Researcher: The target is the START domain-containing coenzyme Q-binding protein COQ10 from Actinomycetes. Its site is a largely hydrophobic surface of strands, helices and loops.

Target: MRAPRPWGHRGPGTVDEERHLRVPVRTAYDRWTQYESFPRFARHVHRVEQVRPAVTRWFVRLGPLRHEFHAEVVEQHPDTLVAWHTLGSRVVHEGEATFRATGPDTCVVTLTLRVPCPPVVPRRAAEALLRPIVSAELDRFRTFVETVGDVGEAWRGTIHRGRVEHVEKEPPAHPGWVHG

Starting minibinder: MERELTKKEAAELIKAFLERHGGKSGLTREDIRELLRAIEEADDDSAVMQFIHNIFIAEAARQ

Folding the sequences together gives this model.
């Protein structure tokens, strides 16, 4: 059972950003769900480990600090969406990436991120901090996907409520991977 | 292992953010003043310090 909602009484800071991509929706989705490749475009991420199909471990830099946290994917549906939240109490956010085809070689990706906002911080200010960060990361993702044409083989399973329900093709051998 | 941000580190993250994004963030001068004041008045493990940590970690952790 997941923990009680981490937001305070004011609700979360929420930002969504949308980008049109000149790649097929399948390409965008496959690239997004290759989590261990995020360091190739996400500047502050130095390593991601796929621990289980729905759980990743992220190693990130924040100035001189090094941090580690786990993320759990609660929904993952090929070519359509990925929704996740962090595990634990020190790093708390949740997010959703949705994918929509606009043509055979084009799509739209929408990234929504929610971060707890303490009462003393106005939600507008929290969102003003968060929006450029989300925007920049989505721009890097777009550039990466559009310039790196060959997408390797991706795991195309369905995850519902954090559990694998269907696997289209078995993923490449990888330490820590578990088929449910 | 993981340690908490200090007040000074949190303020420096805000200032570095402003250098990178300038006025495109939508933060007003009053917003910045209030954020920096909240950091200065907070205890090191307060909700304000955790918020700053979560914002800047979120920059690194897209899914």
């Amino acid at each position: 059972m997941r923990a009680p909602r981490p937001w305070g009484h004011r609700g979360p800071g929420t930002v969504d950003e949308e980008r049109h991509l000149r790649v097929p929706v399948r390409t965008a989705y496959d690239r997004w769900t290759q989590y261990e490749s995020f360091p190739r475009f996400a500047r502050h991420v130095h390593r991601v480990e796929q621990v289980r199909p729905a759980v990743t471990r992220w190693f990130v830099r924040l100035g001189p600090l090094r941090h580690e946290f786990h993320a759990e994917v609660v929904e993952q549906h090929p070519d359509t969406l990925v929704a996740w939240h962090t595990l634990g109490s020190r790093v708390v956010h949740e997010g959703e990436a949705t994918f929509r085809a606009t043509g055979p070689d084009t799509c739209v990706v929408t990234l929504t991120l929610r971060v707890p906002c303490p009462p003393v911080v106005p939600r507008r200010a929290a969102e003003a901090l968060l929006r450029p960060i989300v925007s920049a990361e989505l721009d890097r993702f777009r550039t990466f996907v559009e310039t790196v044409g060959d997408v390797g083989e991706a795991w195309r399973g369905t995850i519902h409520r954090g559990r694998v329900e269907h696997v289209e093709k078995e993923p490449p051998a990888h330490p820590g991977w578990v088929h449910g | 292992m993981e340690r908490e941000l200090t007040k000074k580190e949190a303020a420096e993250l805000i200032k570095a953010f402003l250098e990178r994004h300038g006025g495109k963030s939508g933060l007003t001068r009053e917003d910045i003043r209030e954020l920096l004041r909240a950091i200065e008045e907070a205890d090191d493990d307060s909700a304000v310090m955790q918020f700053i940590h979560n914002i800047f970690i979120a920059e690194a952790a897209r899914q």

Modeller: All structures and outcomes here are computed rather than measured, each effect reflecting how a predicted interface is rated. Each mutant is made from, and compared with, the best design so far, the template.

Researcher: Take A to S at binder position 38 and Q to R at 63. A38 touches target V120; Q63 has no steady partner.

Modeller: Predicted binding is much weaker. No reliable pose emerges, so contacts cannot explain why.

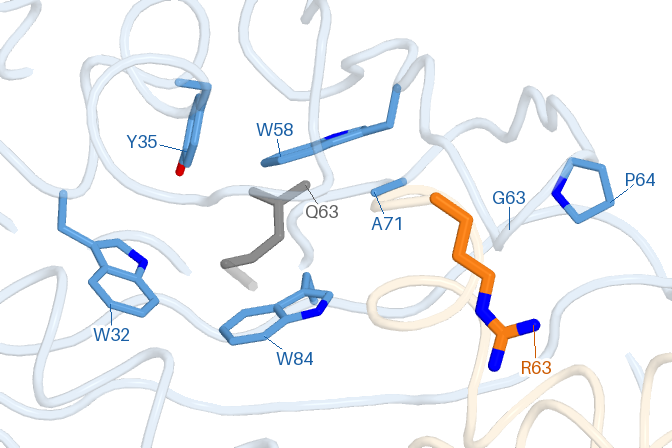
Q to R at 63, overlaid on the template's pose near target W58 and P64, with the old side chain gray, the new orange and target residues blue. Here and below, any dashes link polar atoms that lie close in one sampled model; the text follows the consensus of the predictions, so the two can differ.

Researcher: What about K to R at 24, L to P at 27 and A to L at 60? K24 is free, L27 covers target A125, A128 and L129, and A60 meets H44.

Modeller: Predicted binding weakens. R24 stays free, L60 meets target I133, and P27 keeps only A128. Reduced cover of that target helix may be the cost.

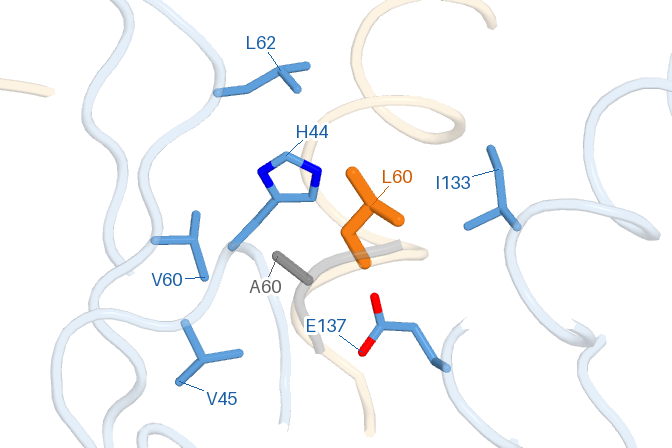
A to L at 60, with target H44 and I133.

Researcher: And D to E at 31, E to A at 59 and A to I at 61? D31 pairs with target R124 and touches A125, E59 touches I133, and A61 touches F69.

Modeller: This is predicted to bind more weakly. E31 keeps the salt bridge but loses target A125, A59 retains I133, and I61 adds W58 and V60. Binder R3 and L5 lose contacts, perhaps offsetting the gains.

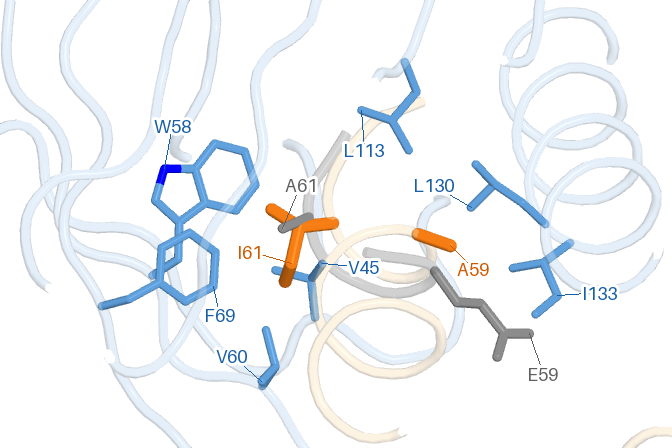
A to I at 61 and E to A at 59, with target W58, F69 and I133.

Researcher: L to D at 13 and H to F at 53? L13 rests on target L62, and H53 hydrogen-bonds to H67.

Modeller: Far weaker predicted binding, with no dependable pose. Putting a charge in place of a packed leucine is a plausible cause, though not isolated.

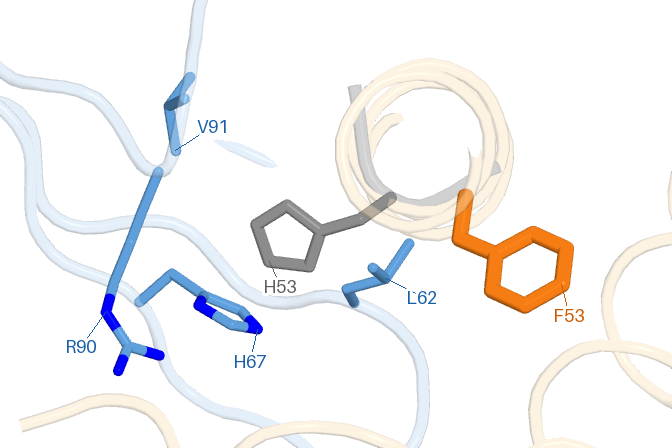
H to F at 53, overlaid on the template's pose near target H67 and R90.

Researcher: Consider L to I at 13, I to F at 57, A to R at 61 and Q to L at 63. L13 touches target L62, I57 nestles among L62, H67, F69 and V91, A61 meets F69, and Q63 is free.

Modeller: Modelled binding is weaker. I13 and L63 lack steady partners, F57 touches only target V60 and L62, and R61 makes a backbone hydrogen bond with target G63. The rigid ring may fit the strands less well than isoleucine.

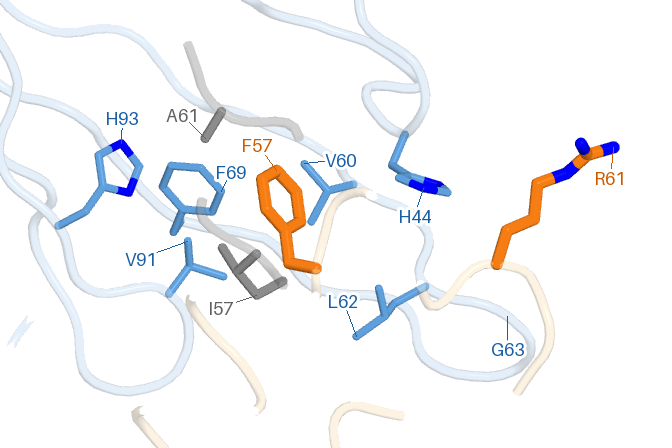
I to F at 57 and A to R at 61, with target V60, L62 and G63.

Researcher: V to A at 48 and I to V at 55? V48 grazes target P118 and V120; I55 lies against L130.

Modeller: Predicted binding weakens sharply, and the pose is uncertain. Trimming both side chains might loosen the packing of the binder's third helix.

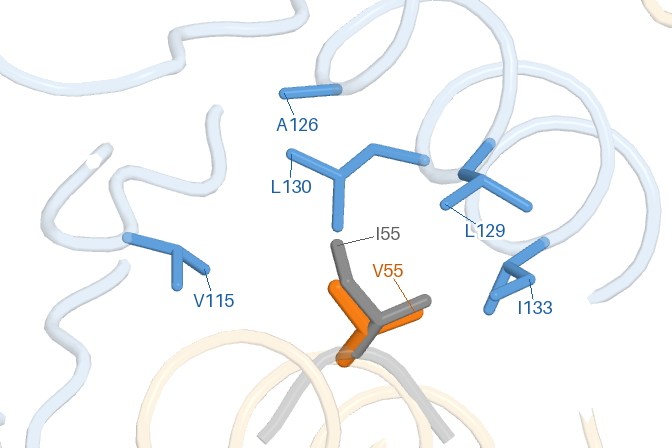
I to V at 55, with target V115 and L130.

Researcher: How about R to I at 3, H to Y at 21, D to Q at 31 and N to G at 54? R3 touches target L65, H21 touches P132, and D31 meets R124 and A125. N54 contacts V115 and hydrogen-bonds to V92's backbone.

Modeller: Binding is predicted to be much weaker, without a trustworthy pose. Glutamine cannot form the salt bridge, and glycine can destabilize a helix; either might contribute.

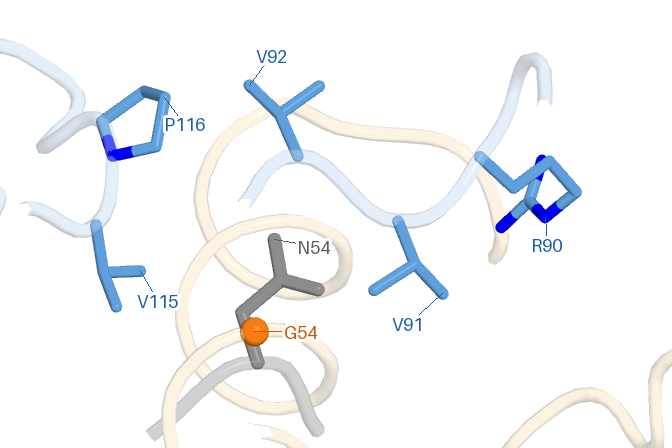
N to G at 54, with target V92 and V115.

Researcher: E to N at 2, I to V at 55, A to L at 58 and R to A at 62? E2 meets target H67 and E68, I55 meets L130, A58 grazes L113, and R62 touches E137.

Modeller: Predicted binding is stronger, and this becomes the template. N2 touches target R90, V55 keeps L130, and L58 reaches H93 and L113. A62 contacts I133 and E137, its backbone bonding to R140. Leucine may fill spare room. V55 is tolerated here, casting suspicion on A48 in the earlier pair.

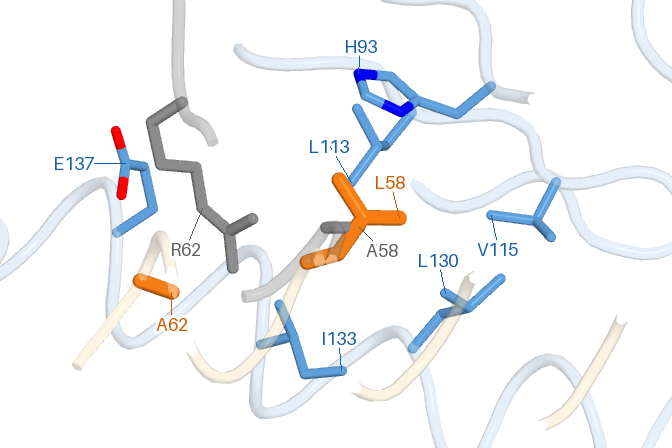
R to A at 62 and A to L at 58, the old binder overlaid on the new pose, with target H93, L113 and E137.

Researcher: A to L at 38 and F to N at 51? A38 touches target V120; F51 spans V115, C117, P118, V121, A126 and L129.

Modeller: The prediction is far weaker binding. L38 adds target V121, but N51 only touches P118 and bonds to P116's backbone. A small amide probably cannot replace the ring in this hydrophobic pocket.

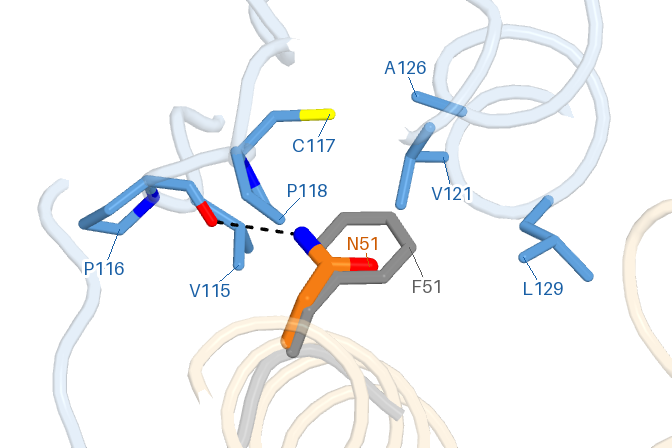
F to N at 51, with target P116, P118 and L129.

Researcher: Take E to V at 9, F to G at 17, T to A at 28 and E to G at 34. E9 grazes target P64, F17 covers L129 and P132, T28 grazes R124, and E34 touches P122.

Modeller: Computed binding is much weaker. V9 meets target L65, the other new residues lack steady contacts, and the pose shifts, breaking binder D31's salt bridge. Losing the ring and putting glycines in two helices may unsettle the binder.

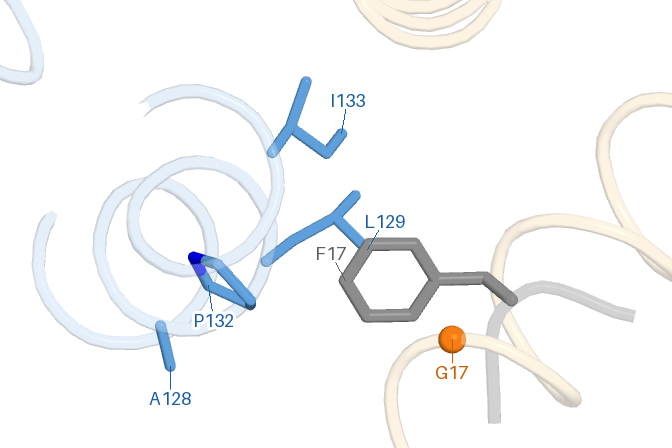
F to G at 17, with target L129 and P132.

Researcher: N to H at 2, S to W at 25, T to Q at 28 and Q to D at 63? N2 touches target R90, S25 skims A128 and P132, and T28 skims R124. Q63 now meets R43, H44 and R140.

Modeller: Weaker binding is predicted. W25 gains target R131, P132 and S135, but H2 only brushes R66 and R90, Q28 is free, and D63 loses the backbone bond to R43. Binder L27 and F51 also lose some packing, which may outweigh tryptophan's gains.

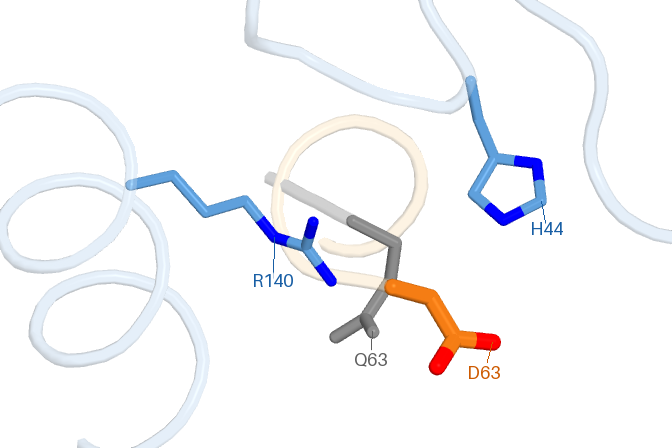
Q to D at 63, with target H44 and R140.

Researcher: What of L to F at 13, F to L at 17, I to N at 57 and A to V at 62? L13 touches target L62, and F17 touches L129 and P132. I57 contacts V60, L62, H67, F69 and V91, while A62 meets I133, E137 and R140.

Modeller: Predicted binding becomes far weaker. F13 has no steady partner, L17 keeps only target L129, V62 only I133, and N57 only H67, with a hydrogen bond. A polar residue probably suits that greasy strand surface poorly.

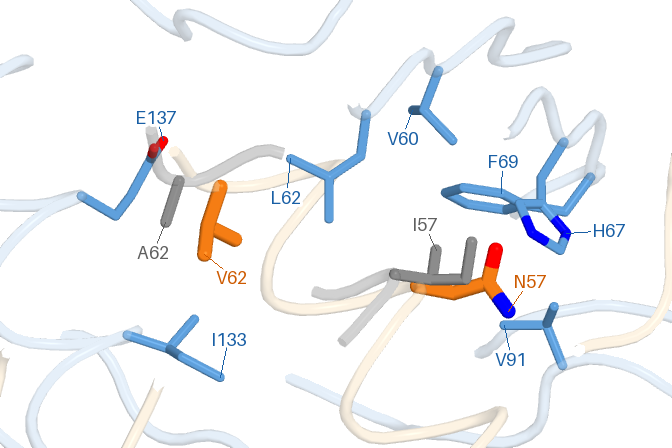
I to N at 57 and A to V at 62, with target H67, F69 and I133.

Researcher: H to I at 53 and A to W at 61? H53 hydrogen-bonds to target H67; A61 scarcely reaches A42, V45, V60 and E137.

Modeller: This mutant has stronger predicted binding and becomes the template. I53 lies against target H67 without the hydrogen bond, while W61 contacts V45, W58, H93 and E137, plausibly filling space that alanine leaves empty.

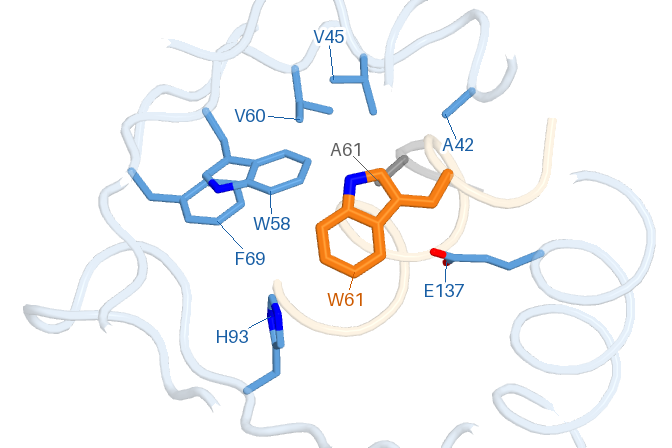
A to W at 61, with target V45, W58 and H93.

Researcher: K to R at 24, N to S at 54 and W to I at 61? K24 brushes target P132, N54 meets V92 and V115, and W61 has the contacts just described.

Modeller: Predicted binding strengthens, so all three carry forward. R24 still brushes target P132, S54 keeps both contacts and the bond to V92's backbone, and I61 retains V45 and W58. Smaller side chains may seat the helix better. I61 also appears in an earlier mutant with weaker predicted binding, so it cannot simply take the credit.

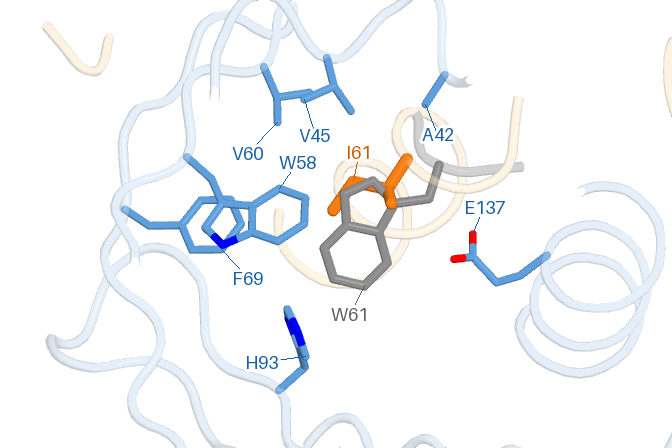
W to I at 61, with target V45 and W58.

Researcher: H to L at 21, E to A at 59 and A to L at 60? The old residues touch target P132, I133 and L62, respectively.

Modeller: Binding is expected to be weaker. Those contacts persist, and L60 adds target H44 and V60. Binder N2 and R3 lose hydrogen bonds to the target's backbone, but the cause is unclear.

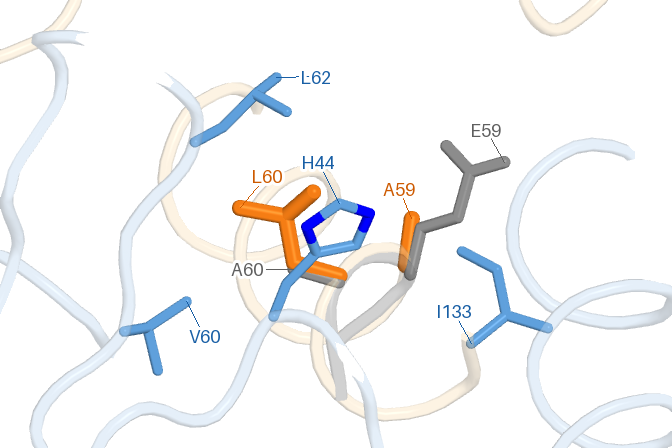
A to L at 60 and E to A at 59, with target H44, L62 and I133.

Researcher: And M to E at 1, R to Y at 24, L to W at 35 and I to Y at 57? M1 grazes target R66 and E68, and R24 grazes P132. L35 contacts V121, A125 and L129; I57 contacts V60, H67, F69 and V91.

Modeller: Much weaker binding is predicted. E1 sits near target E68, Y24 is free, W35 keeps leucine's partners, and Y57 trades F69 for L62. Charge repulsion and aromatic bulk may both hurt.

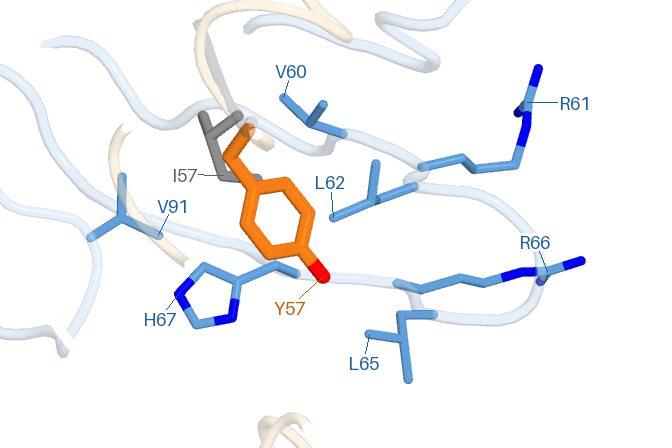
I to Y at 57, with target V60, L62 and H67.

Researcher: Which design is best overall?

Modeller: The one carrying N2, R24, I53, S54, V55, L58, I61 and A62, with far stronger predicted binding than the start: MNRELTKKEAAELIKAFLERHGGRSGLTREDIRELLRAIEEADDDSAVMQFIISVFILEAIAQ

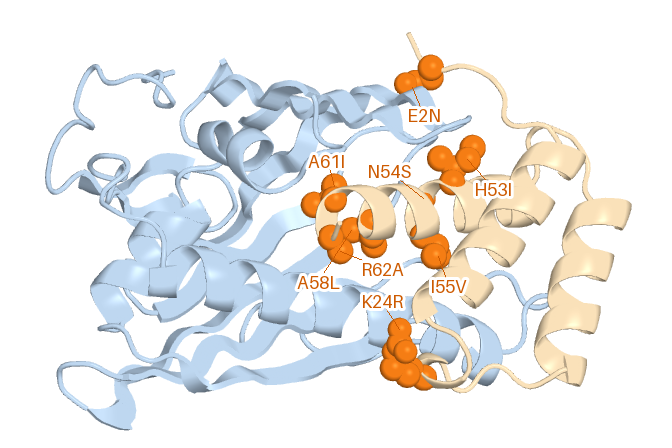
The final complex, with the target pale blue, the binder pale orange and changed side chains as orange spheres.

Researcher: What does this target want from a binder?

Modeller: Mutations come in groups, so individual roles are inferred. The predictions favor a largely hydrophobic third helix: aromatic F51 between target P118 and L129, branched I57 against F69 and V91, leucine at 58 reaching L113, and a sizeable nonpolar residue at 61 beside V45 and W58. A small polar residue at 54 bonds to target V92's backbone. Binder F17, L27 and L35 cover the helix around target L129, while D31 pairs with R124.

They disfavor polar replacements at binder positions 51 and 57, rings at 57, leucine at 60, glycine within helices, and acidic residues at 13 or beside target E68.